The target is 3-hydroxyacyl-[acyl-carrier-protein] dehydratase from Bacillales, an enzyme of bacterial fatty acid synthesis.

Target sequence: MDDLLSVLPHRYPFLFVDRIVEKELGVWVKGYKNLSRNEWFFMNNKDATLPGMIAVEAIAQLSAFVLENNSSSLGFLASLKGVSIENQARPGDRLDLYFEVTRQRKRMLSGRGEARVNDRLIVSVEEMIIMEPA

The starting design is a 75-residue minibinder: MPVTREDARRLLEAARRDDGDEIRRLLREMGVTDPELQEQLVYFAKTYARAFGEEAAEEELALLVAGAQYARRLQ

In silico complex, binder last:
């Protein structure tokens, strides 16, 4: 498993990937985030659901692991298309994250992503474009 | 102190101007004084201003600022 903190600049409370599970370099990456009851986005309501855009950000953070980490590439999310929130994730769920590359250039990575709980689709993104600053 | 959609809109307007100093100033007014949290929120404000529709960006950014406020209290 890659060292998350050596790749991502994000820190508590904005680190939304707990572990990288598996990847095929340059093709796809899988990881997860356990959604504990004490996550800040669940506070004050035990029936609260995961905001869909937190799942989108988790997928974006996951995408940083699809390539070899051999540059100081702090990517930023430049574009989102086709974001769909299909179902709700709740405290206690494990959010399974997936990102797949569709196009790669020197400073641009394009792909699609999904977040699932027990194979039920929570969020999907048809296209995420992640770019390095020039 | 509660973060409103209007607070988030002010952050997004500054982000569209690429005005990180104004974003940091606004965050201090909202009680987010930790520089590391500010820098992460500057990143999010600029990202969401660019990548999201206006209402979704406002809602999500307000949520993230509340998360930063919450994280400060745990320290």
């Amino acid at each position: 498993m890659d060292d998350l903190l050596s790749v991502l600049p994000h820190r508590y409370p904005f680190l939304f990937v707990d572990r990288i599970v598996e990847k095929e370099l340059g093709v796809w990456v899988k990881g997860y985030k356990n959604l504990s009851r004490n996550e800040w986005f669940f506070m004050n309501n035990k029936d609260a659901t995961l905001p869909g855009m937190i799942a989108v950000e988790a997928i974006a953070q996951l995408s940083a692991f699809v390539l070899e980490n051999n540059s100081s590439s702090l990517g930023f999310l430049a574009s989102l298309k086709g974001v769909s929130i299909e179902n709700q994730a709740r405290p206690g769920d494990r959010l399974d994250l997936y990102f797949e590359v569709t196009r790669q250039r020197k400073r641009m990575l394009s792909g699609r992503g999904e977040a699932r709980v027990n194979d039920r689709l929570i969020v999907s993104v048809e296209e995420m474009i992640i770019m390095e600053p020039a | 102190m509660p973060v409103t959609r209007e607070d988030a809109r002010r952050l997004l307007e500054a982000a569209r101007r690429d005005d990180g100093d104004e974003i940091r100033r606004l965050l201090r007014e909202m009680g987010v004084t930790d520089p590391e949290l500010q820098e992460q929120l500057v990143y999010f404000a600029k990202t969401y201003a660019r990548a999201f529709g206006e209402e979704a960006a406002e809602e999500e950014l307000a949520l993230l600022v509340a998360g930063a406020q919450y994280a400060r209290r745990l320290q």

The target's site spans a loop from Pro9 to Phe16, helical residues including Trp40, Met53 and Glu57, and a strand from Phe76 to Leu80. The binder faces it with helices 3 and 4. All structures and binding outcomes here are computed; none has been measured.

## Step 1: F52M

Where does F52M stand against the starting design in predicted binding?

Prediction: Ahead, so it becomes the current lead.

In the loop between the binder's interface helices, methionine lies against target Met53 and Leu80, as phenylalanine did. A flexible chain may fit them better than a rigid ring. Binder Glu60 also ends up near the like-charged target Glu57.

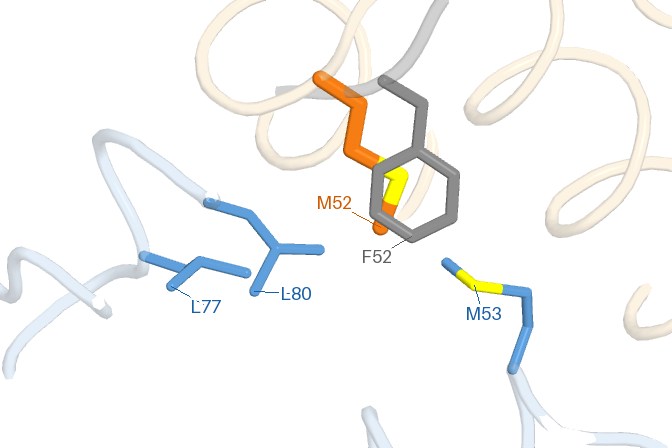
F52M beside target Met53, Leu77 and Leu80, with the old side chain gray, the new one orange and target residues blue. Each close-up shows one of several predicted models, with close polar atoms joined by dashes; only those that persist from model to model count as bonds in the text.

## Step 2: A51Q/L74F

Does A51Q/L74F gain or lose predicted affinity relative to the current lead?

Prediction: It loses heavily.

Binder Ala51 rests against target Leu77, Ala78 and Ser79 and makes a backbone hydrogen bond with Leu80, while binder Leu74 only grazes target Tyr12. The variant cannot be placed confidently on the target, so neither substitution can be singled out.

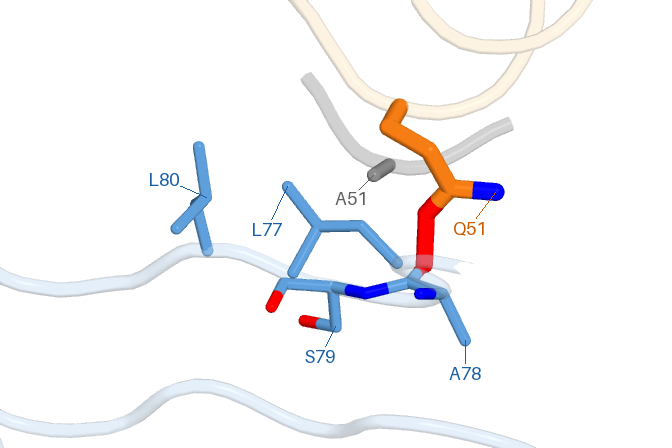
A51Q beside target Leu77, Ala78, Ser79 and Leu80.

## Step 3: Y48H

How would you describe the impact of Y48H on binding?

Prediction: Strongly negative, most likely.

Tyr48, on binder helix 3, hydrogen-bonds to target Glu57. The shorter histidine hardly reaches it, suggesting that the hydroxyl's reach matters. Binder Phe44 and Thr47 also lose their packing against target Glu57 and Leu77, respectively.

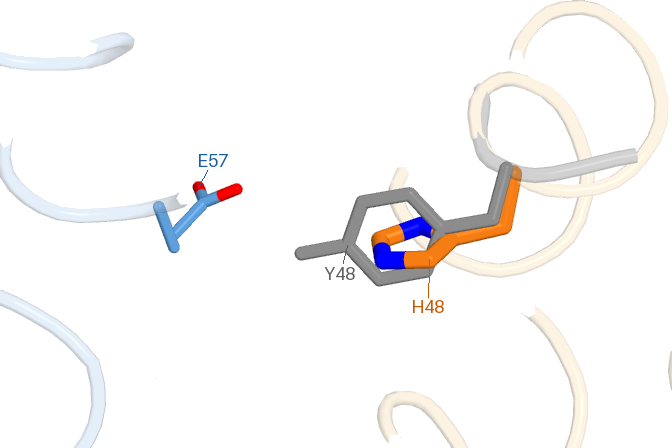
Y48H beside target Glu57.

## Step 4: Q40Y/L74M

Where does Q40Y/L74M stand relative to the current lead?

Prediction: Behind it.

Binder Gln40 hydrogen-bonds to the backbone of target Arg11. Tyrosine instead bonds to target Gln61 and lies against Phe14 and Phe16, while binder Met74 finds no steady partner. The binder shifts, and its Leu41 and Phe44 leave target Phe14, perhaps costing more than the new contacts repay.

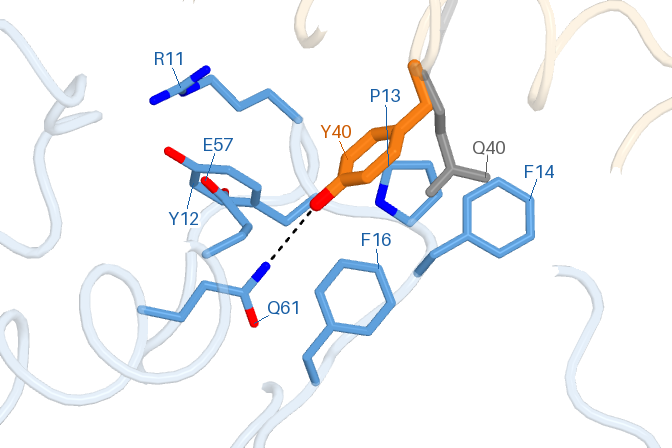
Q40Y near target Arg11, Phe14, Phe16 and Gln61, with the old binder overlaid on the new pose.

## Step 5: E60M

Does E60M gain or lose predicted affinity?

Prediction: It gains greatly and becomes the current lead.

Glu60, on binder helix 4, touches target Met53 but puts a negative charge near Glu57. Methionine keeps Met53 and adds Val56. Relieved repulsion and added hydrophobic contact probably outweigh the packing lost at target Ala78 and Leu80.

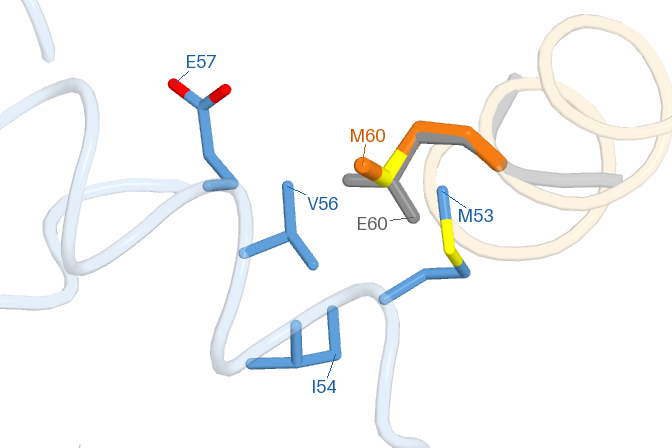
E60M beside target Met53, Val56 and Glu57.

## Step 6: R50N/L64M

What impact does R50N/L64M have on binding?

Prediction: Negligible, most likely; the current lead stays.

Binder Arg50 lies against target Phe76, whereas asparagine only brushes Ala78. At binder position 64, methionine keeps target Phe14 and Phe16 and trades Trp40 for Glu57. Both substitutions may be tolerated, or their effects may cancel.

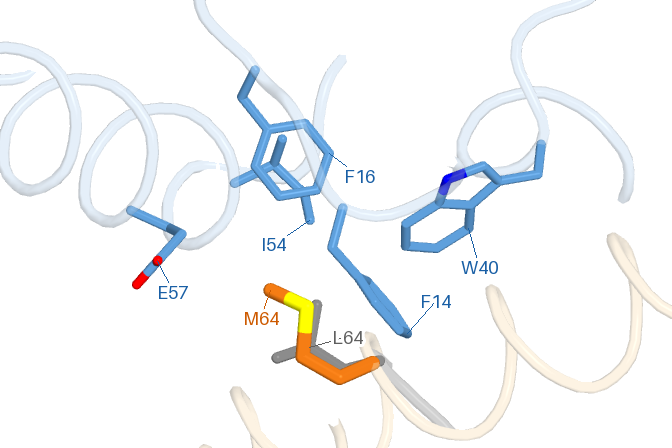
L64M among target Phe14, Phe16, Trp40 and Glu57.

## Step 7: L64Q

How does L64Q compare with the current lead in predicted binding?

Prediction: It falls behind.

Binder Leu64 nestles among target Phe14, Phe16 and Trp40; glutamine keeps only Phe14. This aromatic patch seems to prefer a nonpolar chain, such as leucine or methionine, to an amide that is costly to strip of water.

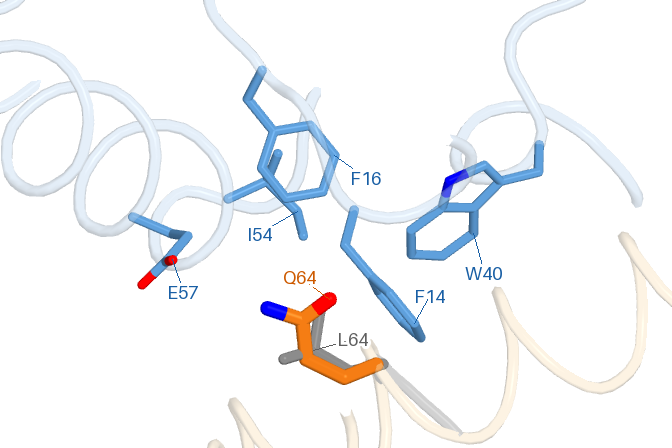
L64Q among target Phe14, Phe16 and Trp40.

## Step 8: L41E/T47Q

Does predicted affinity rise or fall with L41E/T47Q?

Prediction: It falls.

On binder helix 3, Gln47 keeps threonine's contact with target Leu77 and adds hydrogen bonds to that residue's backbone and to Glu57. Binder Glu41 still touches target Phe14, but sets a charge where leucine offered a hydrophobic surface. That may cancel any benefit, though the two substitutions are not tested apart.

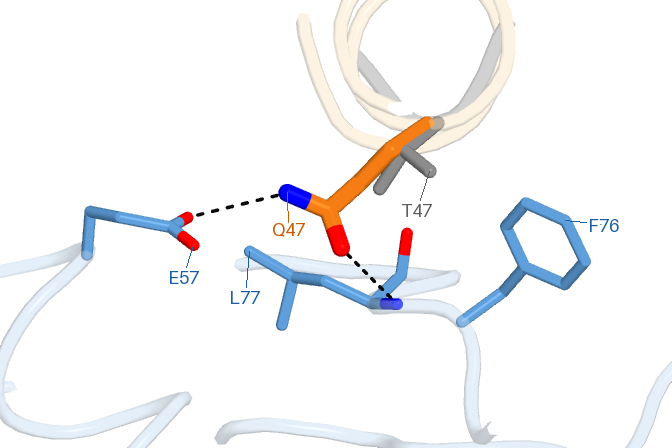
T47Q beside target Glu57, Phe76 and Leu77.

## Step 9: Y70F

How would you describe the effect of Y70F on binding?

Prediction: Negligible, most likely, so Tyr70 stays.

Either ring, on binder helix 4, rests against target Trp40 and Met43. The hydroxyl appears dispensable here.

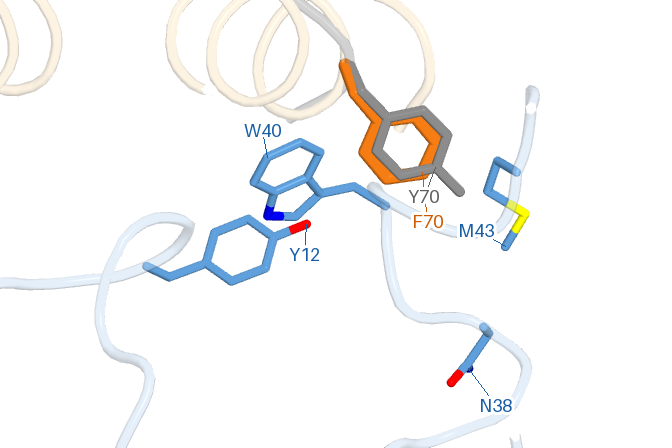
Y70F beside target Trp40 and Met43.

## Step 10: L74M

Where does L74M alone stand against the current lead?

Prediction: Level with it, and it is not kept.

Near the binder's end, leucine skims target Tyr12 and methionine makes no lasting contact. This points to Q40Y as the likelier cause of the loss in step 4.

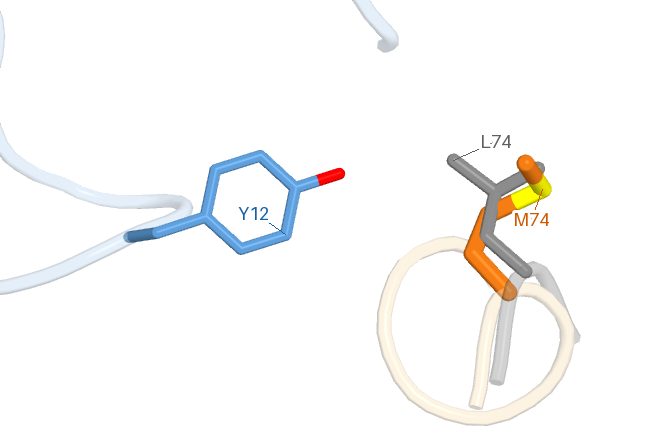
L74M near target Tyr12.

## Step 11: A56D/A66R

Does A56D/A66R gain or lose predicted affinity?

Prediction: It gains, and becomes the current lead.

On binder helix 4, Asp56 settles against target Met53, which alanine only grazed. Arg66 lightly touches target Trp40 and Met43, where alanine had no steady contact, and binder Met52 regains target Leu80. Wider coverage may explain the gain, but the credit cannot be divided.

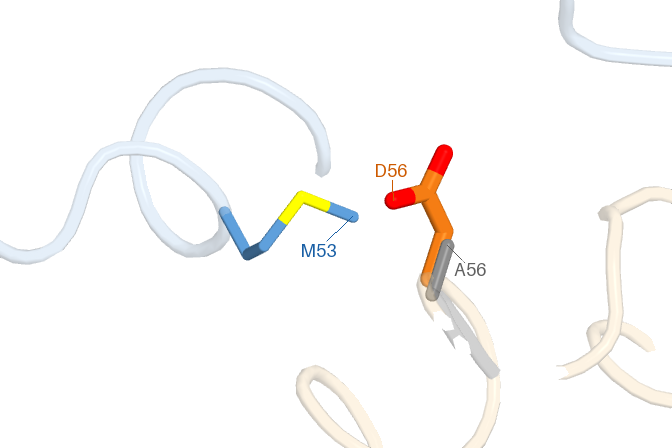
A56D beside target Met53.

## Step 12: E36M/L37E/A68G/Y70R

What is the impact of E36M/L37E/A68G/Y70R on binding?

Prediction: Negative, most likely.

Binder position 36 stays clear of the target, and position 68 still just skims target Pro13 and Phe14. Binder Glu37 exchanges leucine's contact with Pro13 for Phe14, while binder Arg70 keeps target Met43 but loses Trp40. Charges facing hydrophobic surfaces may be responsible, as may glycine loosening the helix.

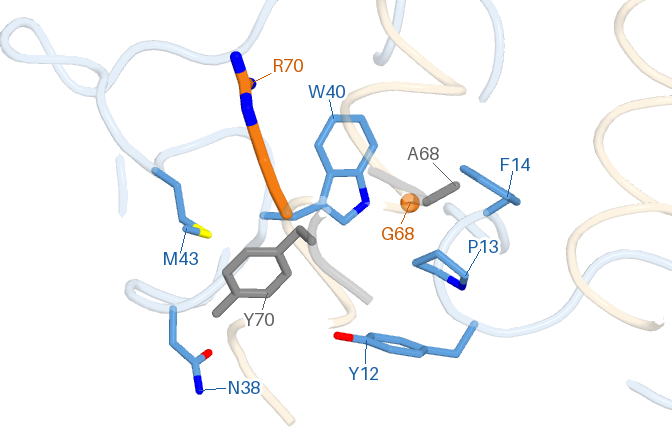
Y70R and A68G near target Pro13, Phe14, Trp40 and Met43.

## Step 13: A51Q

Where does A51Q alone stand relative to the current lead?

Prediction: Far behind.

Glutamine touches target Leu77 and Ala78 but gives up alanine's contact with Ser79 and its backbone hydrogen bond with Leu80. Binder Arg50 also loses target Phe76 and its bond to the Leu77 backbone. The larger side chain probably pushes the helix off the strand, which could also explain step 2.

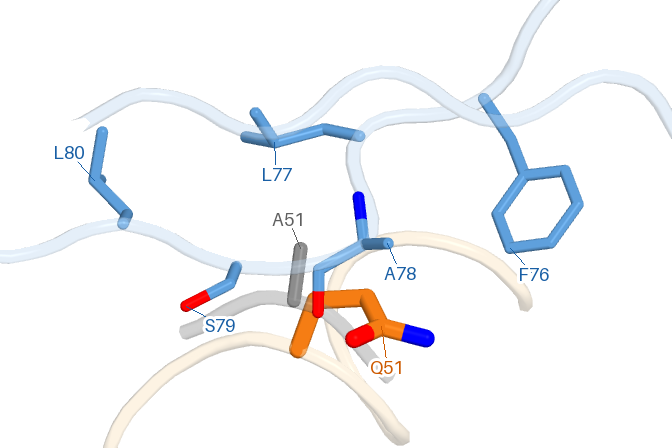
A51Q along the target strand from Phe76 to Leu80.

## Step 14: L61I

Does L61I gain or lose predicted affinity?

Prediction: Neither, and Leu61 is retained.

This position on binder helix 4 has no steady target contact with either side chain. Added packing by binder Tyr48 and Leu63 makes no evident difference.

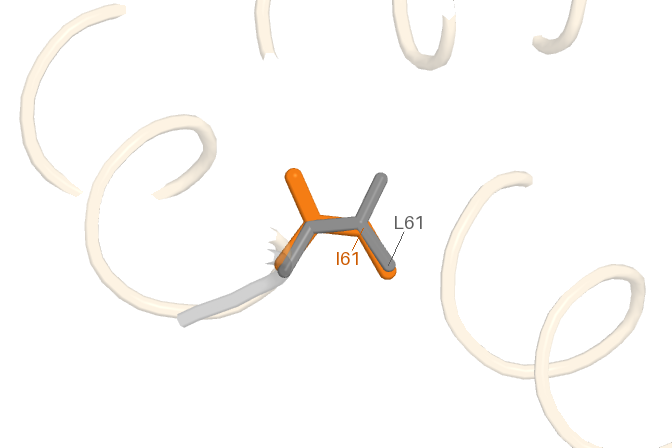
L61I, with no target residue near enough to draw.

## Step 15: G20A/Y43G/K46E/R72Q

How would you describe the impact of G20A/Y43G/K46E/R72Q on binding?

Prediction: Positive, most likely; this becomes the current lead.

Binder Tyr43 loses its contact with target His10 on becoming glycine. The other three positions have no steady target contact before or after, so the contacts do not explain the gain.

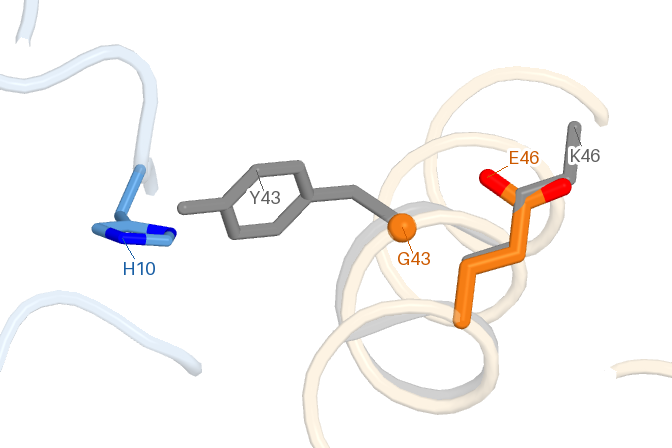
Y43G and K46E, shown with target His10.

## Step 16: D56Y/M60I/G67A/Y70A

Where does D56Y/M60I/G67A/Y70A stand against the current lead?

Prediction: Far behind.

On binder helix 4, Tyr56 adds target Leu80 and a hydrogen bond to the Val83 backbone, and Ala67 presses on target Pro13, Phe14 and Trp40. However, binder Ile60 loses target Val56 and Glu57, and binder Ala70 loses Met43 and scarcely meets Trp40. Helix 3 also sheds contacts with the target strand. No single substitution can be blamed.

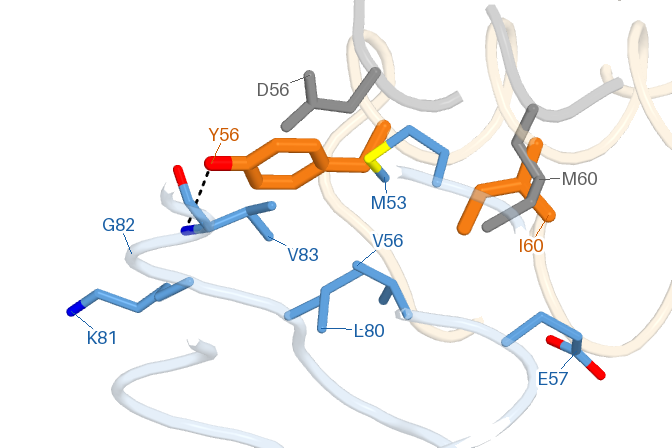
D56Y and M60I near target Met53, Val56, Glu57, Leu80 and Val83.

## What the target wants

The best design comes from step 15 and carries G20A/Y43G/K46E/F52M/A56D/E60M/A66R/R72Q. It is predicted to bind far better than the start, with a confidently modelled interface.

Final sequence: MPVTREDARRLLEAARRDDADEIRRLLREMGVTDPELQEQLVGFAETYARAMGEEDAEEMLALLVRGAQYAQRLQ

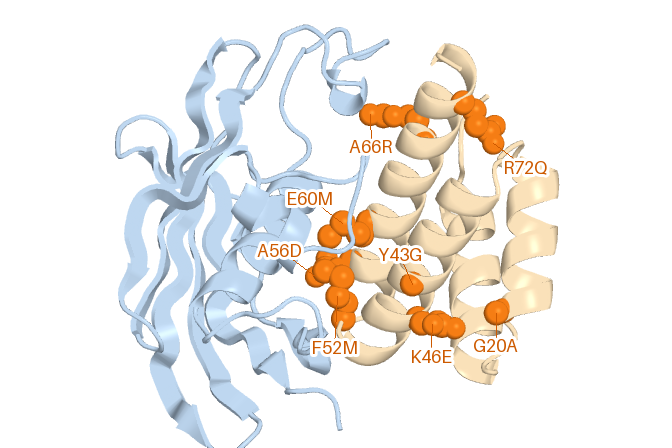
The final complex, with the target pale blue, the binder pale orange and side chains that differ from the start as orange spheres.

The predictions favor methionine at binder positions 52 and 60, around target Met53. They favor a small residue at 51, letting the backbone bond to target Leu80, and tyrosine at 48 to reach target Glu57. A nonpolar chain suits binder position 64, against target Phe14 and Phe16.

With less direct evidence, they favor keeping binder Gln40 on the target Arg11 backbone, Leu37, Leu41 and Phe44 along the same loop, and an aromatic ring at 70 against target Trp40 and Met43. Binder positions 61 and 74 tolerate the conservative substitutions tried.

The predictions disfavor a negative charge beside target Glu57, bulk against the strand, and polar groups facing the aromatic patch. New hydrogen bonds are not expected to rescue a design that gives up these established contacts.